# An antibody against the helical face of a GYD domain protein

The target, an archaeal GYD domain-containing protein: MKCETQTQNVGIYGIYGTHTTEACPLFNEENRKLLLEVASTFENDASKKGIKVISMYHSGLEHTFEWIVEAPGAHAIQDLMVQTKVAKFNSTKIVPLRTTQDVVEYCQSIE

The starting antibody Fv: VH: QVQLLESGAELARPGASVKLSCKASGYTFTNAEYQWVRQRPGQGLEWIGAINDKYGVTRYSQKFKGKATLTADTSSSTASMQLSSLASEDSAVYYCAREEFIDEYWGQGTSVTVSS VL: DIQMTQSPSSLSASLGGKVTITCKANQDISGSVAWYQHKPGKGPRLLIYYASNLQSGISSRFSGSGSGRDYSFSISNLEPEDAATYYCLQEYGSTYTFGGGTKLEIK

In silico complex, binder last:
């Protein structure tokens, strides 16, 4: 009954970011303040664009992050990353994802 | 269903303070945001500010900095707005909303009257 | 705070007709606009979020579009219940701003 309004354009995306050692929040005060602000406001900002945060992980020694979201599309995610200024000091990739279960079901339908 | 119970109408003298409350029930979503909006007689809607339920982070319209103070108490599921140094221009209907992802739940409004 | 200029401030339209309301921001807000309906004695009602997305439970007679600084909101096939005041709200900045509102009368 609600499938028509819920899922038409929604997908799972990986947001993969990297930054230079000089830009790292561990060593850069300006970017550290920005990261702390992002950590407390990002989910609310995302929700205004129809983006649901599933998980947020960082690898400090690799200067990378991996954020998994459900979103209506990659452009909404790009707008969010620009609006929050995460894109100011990170180079980011936005990658459409499927669960392993989704892949299995799709493969089973090929015949 | 999410329900919001707003505090009752307020009558105040100039210079006083009032505290409006907005109690939420019927929710399981965490990290919601409460927003506060007002409408003065014959005027449009004005955004006052917001407070995040999980982290307590506040944001205020420039006009309402120093006028409004937002708090949230997760143990009682209540968001509050204190209005200080009341003047006649603060007479208005005040609304709260709870935002859970893209879902929004609005109160019916609380009247504040500042007698001149 | 980001400024929103909404026009017109009022309009009249006939049942079954179509109306369009506009908002202009004083900077690029990248689609971060919502549209609200407000009737006396009730809380505001969200109709459109992120410029063009229809809120759950809202009639497809309501629509939004735009980019950059310029945004439009339309109601098609007007019904008597559409008489209300409509507002845009920018949600790009850390502080939000309503447009001045458009009072819609159904004649």
């Amino acid at each position: 009954m609600k499938c028509e309004t819920q899922t038409q354009n929604v997908g799972i995306y990986g947001i993969y970011g990297t930054h230079t050692t000089e830009a790292c929040p561990l060593f850069n005060e300006e970017n550290r303040k920005l990261l702390l602000e992002v950590a407390s406001t990002f989910e609310n900002d995302a929700s205004k664009k129809g983006i649901k945060v599933i998980s947020m992980y960082h690898s400090g020694l690799e200067h990378t992050f991996e954020w998994i979201v459900e979103a209506p599309g990659a452009h909404a995610i790009q707008d969010l990353m620009v609006q929050t200024k995460v894109a100011k000091f990170n180079s980011t990739k936005i990658v459409p994802l499927r669960t392993t279960q989704d892949v299995v079901e799709y493969c089973q339908s090929i015949e | 269903q999410v329900q919001l119970l707003e505090s009752g109408a307020e009558l105040a003298r100039p210079g006083a303070s009032v505290k409006l409350s907005c109690k939420a029930s019927g929710y399981t979503f965490t990290n919601a945001e409460y927003q506060w909006v007002r409408q003065r007689p014959g005027q449009g809607l004005e955004w006052i500010g917001a407070i995040n339920d999980k982290y307590g982070v506040t944001r205020y319209s420039q006009k309402f900095k120093g006028k409004a103070t937002l708090t949230a108490d997760t143990s009682s599921s209540t968001a509050s707005m204190q209005l200080s140094s009341l003047a006649s221009e603060d007479s208005a209907v005040y609304y709260c909303a709870r935002e859970e992802f893209i879902d929004e739940y609005w109160g019916q409004g609380t009247s504040v009257t500042v007698s001149s | 705070d980001i400024q929103m200029t909404q026009s017109p401030s009022s309009l009249s339209a006939s049942l079954g007709g179509k109306v369009t309301i506009t908002c202009k921001a004083n900077q690029d807000i990248s689609g971060s606009v919502a549209w609200y309906q407000h009737k006396p004695g009730k809380g505001p009602r969200l109709l459109i979020y992120y410029a063009s997305n229809l809120q759950s439970g809202i009639s497809s007679r309501f629509s939004g579009s735009g980019s950059g600084r310029d945004y439009s909101f339309s109601i098609s096939n007007l019904e008597p219940e559409d008489a209300a005041t409509y507002y845009c709200l920018q949600e790009y900045g850390s502080t939000y701003t309503f447009g001045g509102g458009t009072k819609l009368e159904i004649k």

Residues are numbered sequentially along each chain. All structures and binding effects described here were predicted, not measured.

The antibody began against a helical stretch of the target, from about Ser40 to Lys49, and reached across to Asp79 and Gln83 on another helix. Heavy-chain Glu99 and light-chain Glu91 formed salt bridges with target Lys48, while aromatic side chains rested on the surrounding surface. Each variant was compared with the parent sequence, meaning the best design up to that point.

## The tyrosines facing target Gln83 and Ser40

Light-chain Tyr92→Phe ranked about level with the parent sequence and was not kept. In CDR-L3, the tyrosine had lain against target Gln83 and hydrogen-bonded to it through the backbone. Phenylalanine kept the packing without the bond, suggesting that neither that bond nor the hydroxyl contributed much.

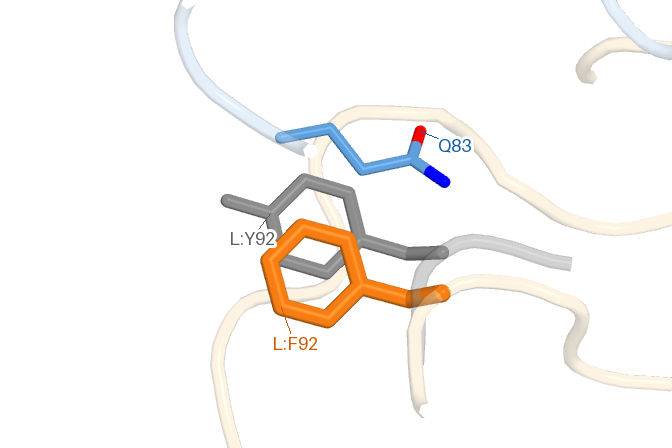
Light-chain Tyr92→Phe beside target Gln83, with the old side chain gray, the new one orange and the target blue. In every panel, a dashed line is a polar contact in that particular model; the description keeps to bonds found in a majority of the models.

Heavy-chain Tyr55→Gln + light-chain Tyr50→Gln + light-chain Tyr92→Leu scored below the parent sequence. These tyrosines had covered, respectively, target Ser40, Lys49 with Ala76, and Gln83, and light-chain Tyr50 had also hydrogen-bonded to target Asp79. The variant could not be placed reliably on the target. Losing broad aromatic surfaces may have been responsible, but no single replacement could be blamed.

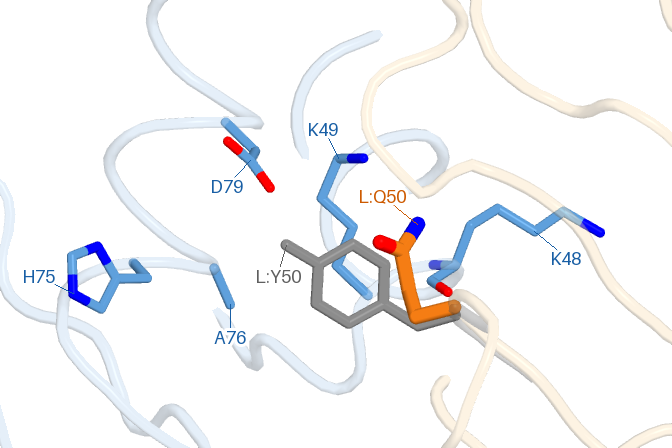
Light-chain Tyr50→Gln, laid onto the earlier pose near target Lys49, Ala76 and Asp79.

On its own, heavy-chain Tyr55→Gly ranked lower. It removed the CDR-H2 ring that had rested on target Ser40, and no dependable binding arrangement emerged. Glycine offers no side chain and loosens the backbone, either of which could have hurt.

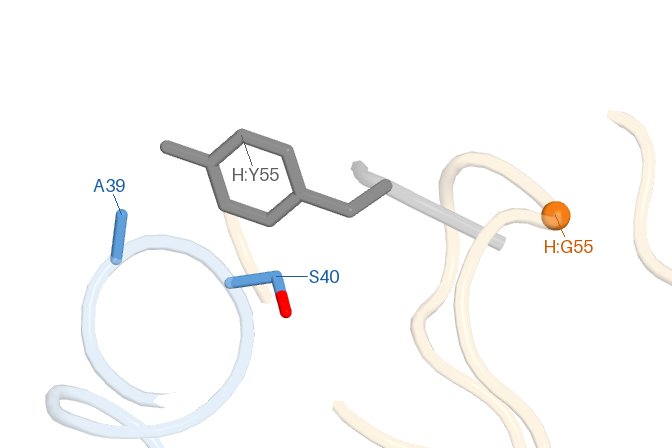
Heavy-chain Tyr55→Gly, laid onto the earlier pose beside target Ala39 and Ser40.

Heavy-chain Glu33→Arg + Asn52→Arg + Tyr55→Val also scored below the parent sequence. Heavy-chain Glu33 had touched target Asn44, heavy-chain Asn52 had hydrogen-bonded to it, and the tyrosine had covered target Ser40. The long, positive arginines may have crowded this patch, but the variant's placement was uncertain, and losing the ring might have been enough.

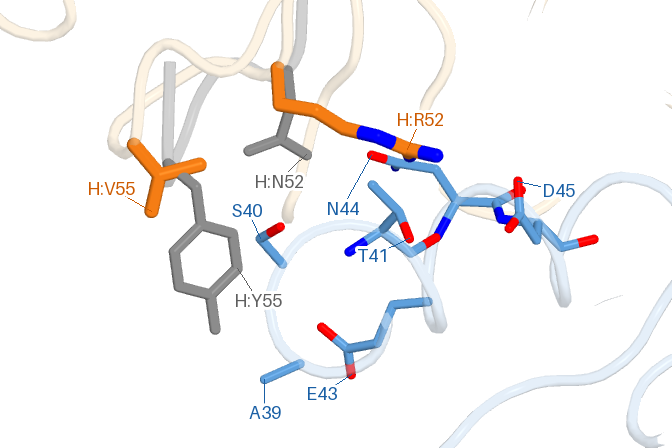
Heavy-chain Asn52→Arg and Tyr55→Val, laid onto the earlier pose near target Ser40 and Asn44.

## The light chain around target Lys48

Light-chain Glu91→Asp scored far above the parent sequence and was carried forward. Glutamate had both packed against target Lys48 and formed a salt bridge with it. Aspartate, shorter by one carbon, preserved the bridge and added a hydrogen bond from its backbone to target Gln83.

The antibody also shifted. Heavy-chain Asn31 and Asn52 gave up hydrogen bonds to target Asn44, with Asn52 now bonding to the backbone of target Ser40, and heavy-chain Tyr55 moved onto target Ala39. The shorter acid plausibly let the whole interface settle differently while keeping its charge pair.

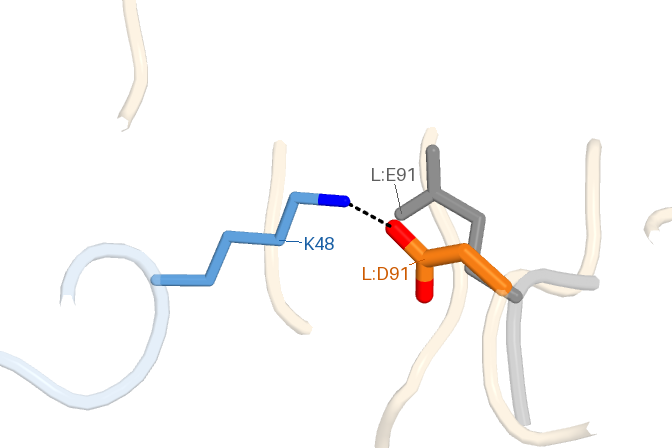
Light-chain Glu91→Asp at target Lys48, with the old binder laid onto the new pose.

Light-chain Tyr49→Ile ranked lower than this new parent sequence. The framework tyrosine had leaned on target Lys48, whereas isoleucine only grazed Ser47, Lys48 and Gly50. The antibody moved, and heavy-chain Asn52 lost its hold on target Ser40. Lysine has a long hydrocarbon stem, which a flat ring probably covered better than a short, branched side chain.

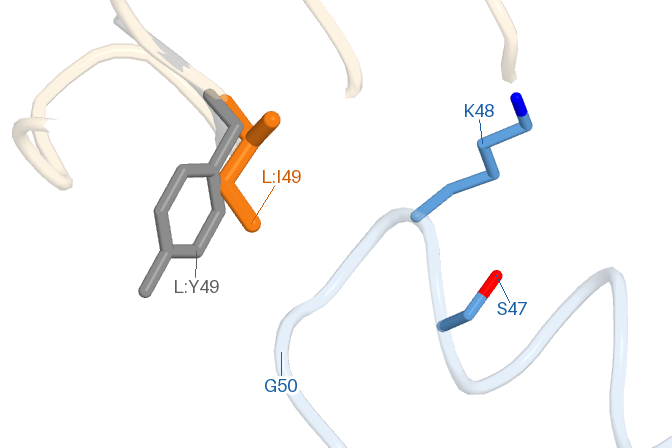
Light-chain Tyr49→Ile near target Ser47, Lys48 and Gly50, with the old binder laid onto the new pose.

Next door, light-chain Tyr50→Leu scored far below the parent sequence. This CDR-L2 tyrosine had lain across target Lys48 and Lys49, and the leucine variant had no reliable placement. Hydrophobicity alone was apparently no substitute for tyrosine's ring and polar tip.

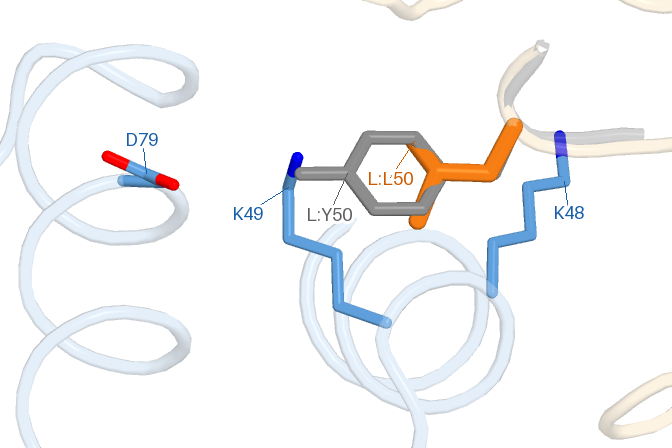
Light-chain Tyr50→Leu beside target Lys48, Lys49 and Asp79.

With light-chain Asp91→Leu, the design ranked far lower. Leucine resembles aspartate in shape but cannot form its salt bridge with target Lys48, and the modelled complex became uncertain. Together with the glutamate result, this suggested that the position needed both a negative charge and a short reach.

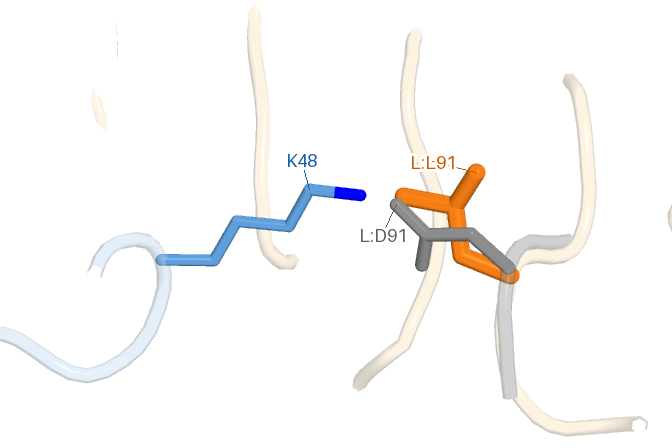
Light-chain Asp91→Leu, laid onto the earlier pose at target Lys48.

## The heavy-chain loops along the helix

Heavy-chain Phe101→Gly ranked higher and became part of the parent sequence. The CDR-H3 ring had rested on target Glu43 and Ser47, and glycine retained only the position's backbone hydrogen bond to target Asn44. Heavy-chain Ile102 lost a backbone bond to target Ser47, but heavy-chain Phe29 reached target Glu43 and heavy-chain Glu33 hydrogen-bonded to target Ser40. Despite its contacts, the bulky ring may have kept CDR-H1 from fitting closely.

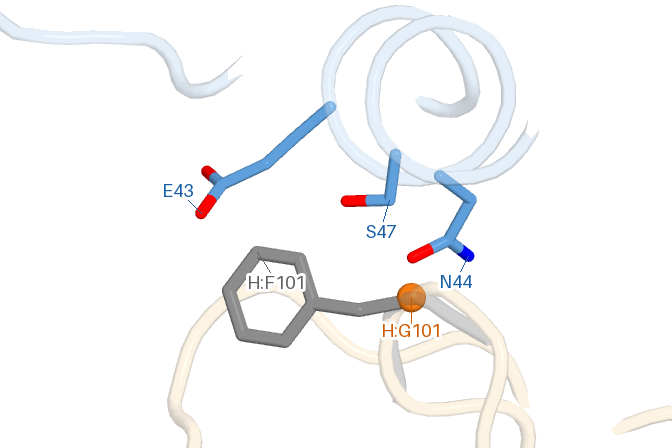
Heavy-chain Phe101→Gly beside target Glu43, Asn44 and Ser47.

Heavy-chain Asp53→Pro scored about the same as the parent sequence and was left behind. Neither residue touched the target consistently, which may explain the tolerance. Heavy-chain Phe29 slipped off target Glu43 at no evident cost.

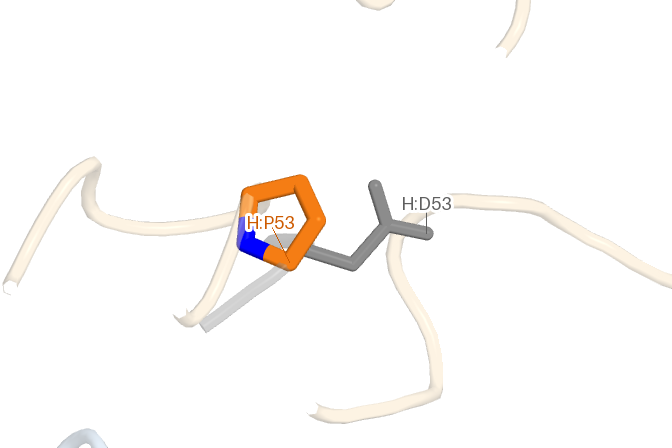
Heavy-chain Asp53→Pro, with no target residue near enough to draw.

The heavy-chain Val57→Asn variant ranked far lower. Valine had nestled against target Leu36 and Ser40, while asparagine left the antibody without a convincing position. A polar amide was probably a poor partner for the nonpolar leucine.

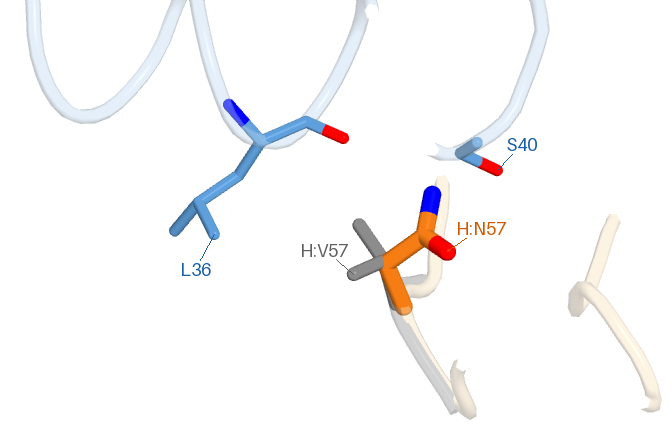
Heavy-chain Val57→Asn, laid onto the earlier pose near target Leu36 and Ser40.

Heavy-chain Tyr55→Pro likewise scored far below the parent sequence. The ring that had covered target Ala39 was gone, and the binding geometry was unresolved. Proline may have distorted the loop, but since flexible glycine had also fared poorly, the missing tyrosine was the simplest shared explanation.

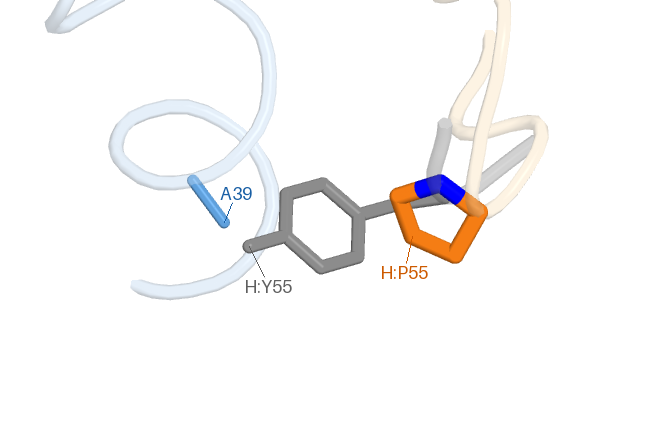
Heavy-chain Tyr55→Pro, laid onto the earlier pose at target Ala39.

## CDR-L3 and the heavy-chain contacts near target Asn44

Heavy-chain Glu99→Thr + light-chain Ser32→Trp + light-chain Tyr92→Val ranked far lower. The glutamate had touched target Asn44 and paired with Lys48, whereas threonine found no lasting partner. The antibody sat in a different orientation. Where serine had skimmed target Lys49 and Gln83, tryptophan lay against Val82, Lys85, Ala87 and Lys88, and valine traded the tyrosine's Gln83 packing for a backbone bond to target Lys88. These new contacts apparently did not make up for the old arrangement, though the replacements' separate effects were unknown.

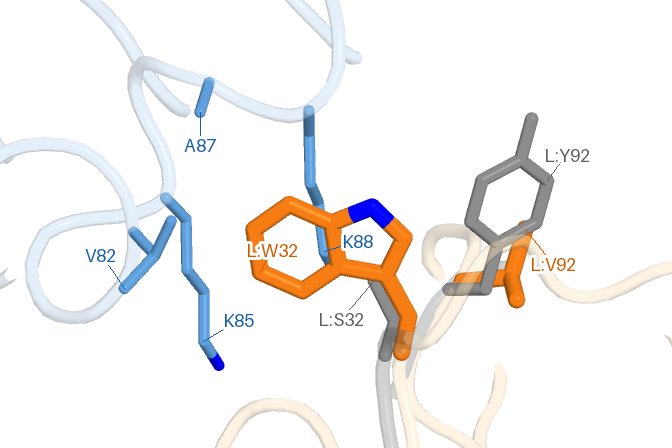
Light-chain Ser32→Trp and Tyr92→Val near target Val82, Lys85, Ala87 and Lys88, with the old binder laid onto the new pose.

Heavy-chain Glu33→Asn + light-chain Ser30→Gly + light-chain Gly93→Asp scored above the parent sequence, and all three were kept. The glutamate's hydrogen bond to target Ser40 gave way to one between asparagine and that residue's backbone. Aspartate formed a salt bridge with Lys85, in a target loop, where glycine had made no steady contact. Light-chain position 30 had no consistent partner before or after.

Elsewhere, heavy-chain Asn31 gained a hydrogen bond to the backbone of target Ala39 and heavy-chain Glu99 gained one to target Asn44, while heavy-chain Phe29 left target Glu43. Better polar pairing was a reasonable explanation, but the credit belonged to the set.

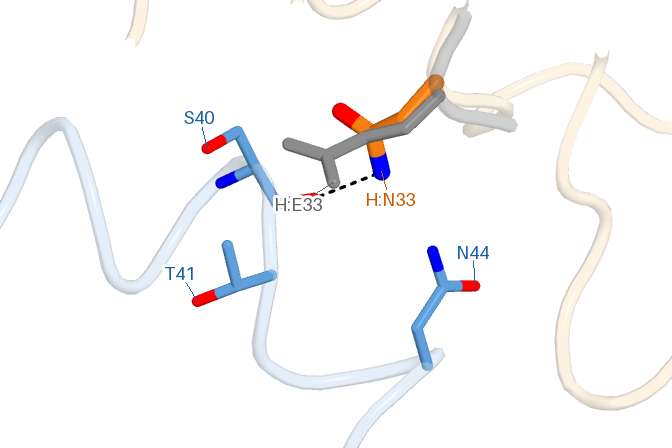
Heavy-chain Glu33→Asn beside target Ser40, Thr41 and Asn44.

Heavy-chain Asn33→Pro ranked lower than the updated parent sequence. Proline touched target Asn44 but could not donate asparagine's hydrogen bond to the Ser40 backbone. Heavy-chain Asn31 also lost its contacts with target Ala39 and Glu43, suggesting that the disturbance spread along CDR-H1.

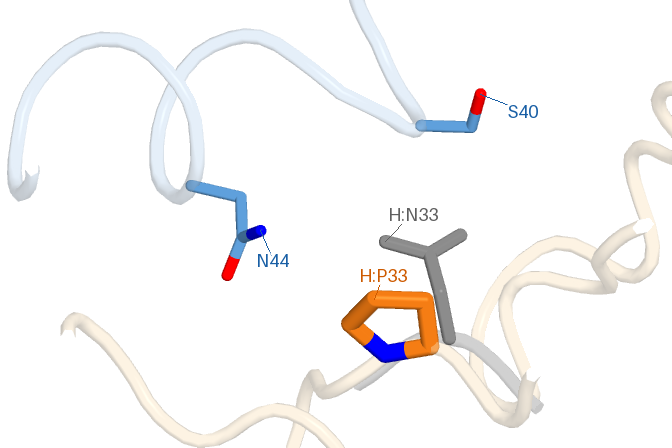
Heavy-chain Asn33→Pro beside target Ser40 and Asn44.

## The CDR-L2 and CDR-H2 edges

Light-chain Asn53→Phe scored far below the parent sequence. Asparagine had only brushed target Lys48, while phenylalanine settled against Gly50 and Pro72 as the antibody shifted. Heavy-chain Arg59 gained a hydrogen bond to target Thr41 and a salt bridge with Asp45, but heavy-chain Asn31, Asn33 and Val57 lost contacts with target Glu43, Ser40 and Leu36, respectively. Added bulk at one edge seemed to have unseated the other.

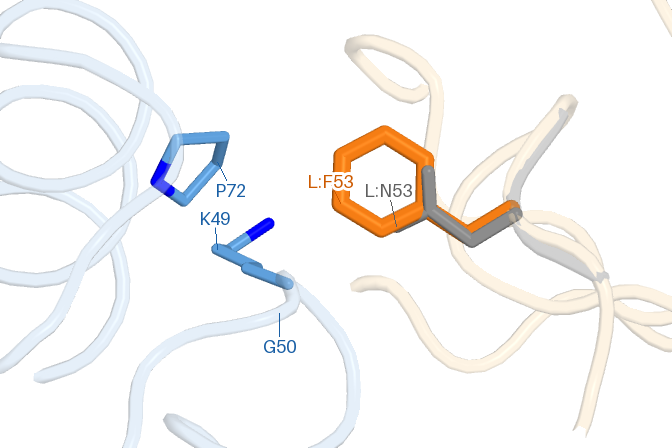
Light-chain Asn53→Phe near target Lys49, Gly50 and Pro72, with the old binder laid onto the new pose.

Heavy-chain Lys54→Glu + heavy-chain Val57→Tyr + light-chain Ile29→Asp ranked far lower. Of the original residues, only valine had steadily touched the target, at Leu36 and Ser40, and the variant yielded no trustworthy complex. Tyrosine may have been too large there, or the new acids may have disturbed their loops. The contacts could not distinguish these possibilities.

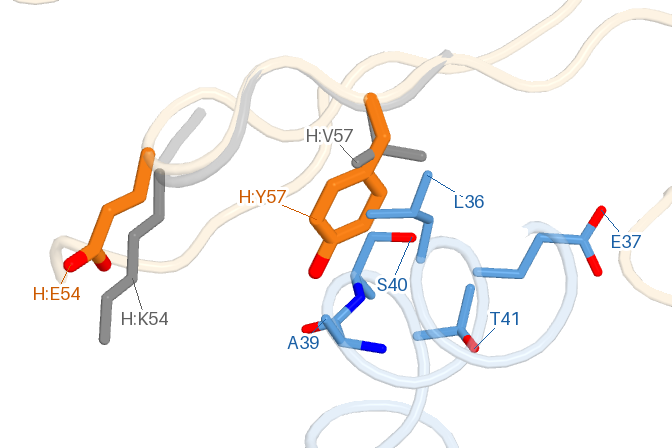
Heavy-chain Val57→Tyr and Lys54→Glu, laid onto the earlier pose near target Leu36, Glu37 and Ser40.

## The whole interface

The best design combined heavy-chain Glu33→Asn + Phe101→Gly with light-chain Ser30→Gly + Glu91→Asp + Gly93→Asp. It ranked far higher than the starting antibody, and its interface was predicted with confidence.

Its sequence: VH: QVQLLESGAELARPGASVKLSCKASGYTFTNANYQWVRQRPGQGLEWIGAINDKYGVTRYSQKFKGKATLTADTSSSTASMQLSSLASEDSAVYYCAREEGIDEYWGQGTSVTVSS VL: DIQMTQSPSSLSASLGGKVTITCKANQDIGGSVAWYQHKPGKGPRLLIYYASNLQSGISSRFSGSGSGRDYSFSISNLEPEDAATYYCLQDYDSTYTFGGGTKLEIK

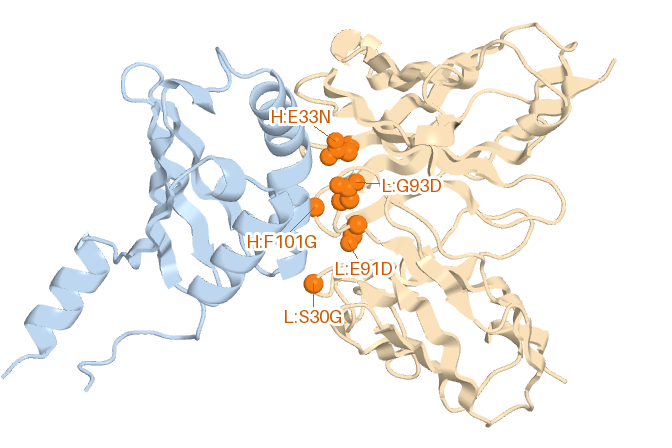
The final complex, with the target pale blue, the binder pale orange and side chains that differ from the start as orange spheres.

The predictions favored surrounding target Lys48 with acids for its charged tip and nonpolar surfaces for its stem. Light-chain Asp91 and heavy-chain Glu99 supplied the charge, with aspartate strongly preferred at 91, while light-chain Tyr49, light-chain Tyr50 and heavy-chain Ile102 supplied the packing. Nearby, light-chain position 92 accepted tyrosine or phenylalanine against target Gln83, and light-chain Asp93 paired with target Lys85, although its benefit was never isolated.

Along the target helix from Leu36 to Asn44, the favored heavy chain offered small, nonpolar Val57, aromatic Tyr55 and a glycine at 101, with asparagines at 31, 33 and 52 hydrogen-bonding to the target backbone.

The predictions argued against removing the charge at light-chain 91, replacing the tyrosines at light-chain 49 and 50 or heavy-chain 55 with nonaromatic residues, making heavy-chain 57 polar, or putting proline at heavy-chain 33. They also disfavored a large ring at light-chain 53, where new contacts came at the expense of the fit along the helix.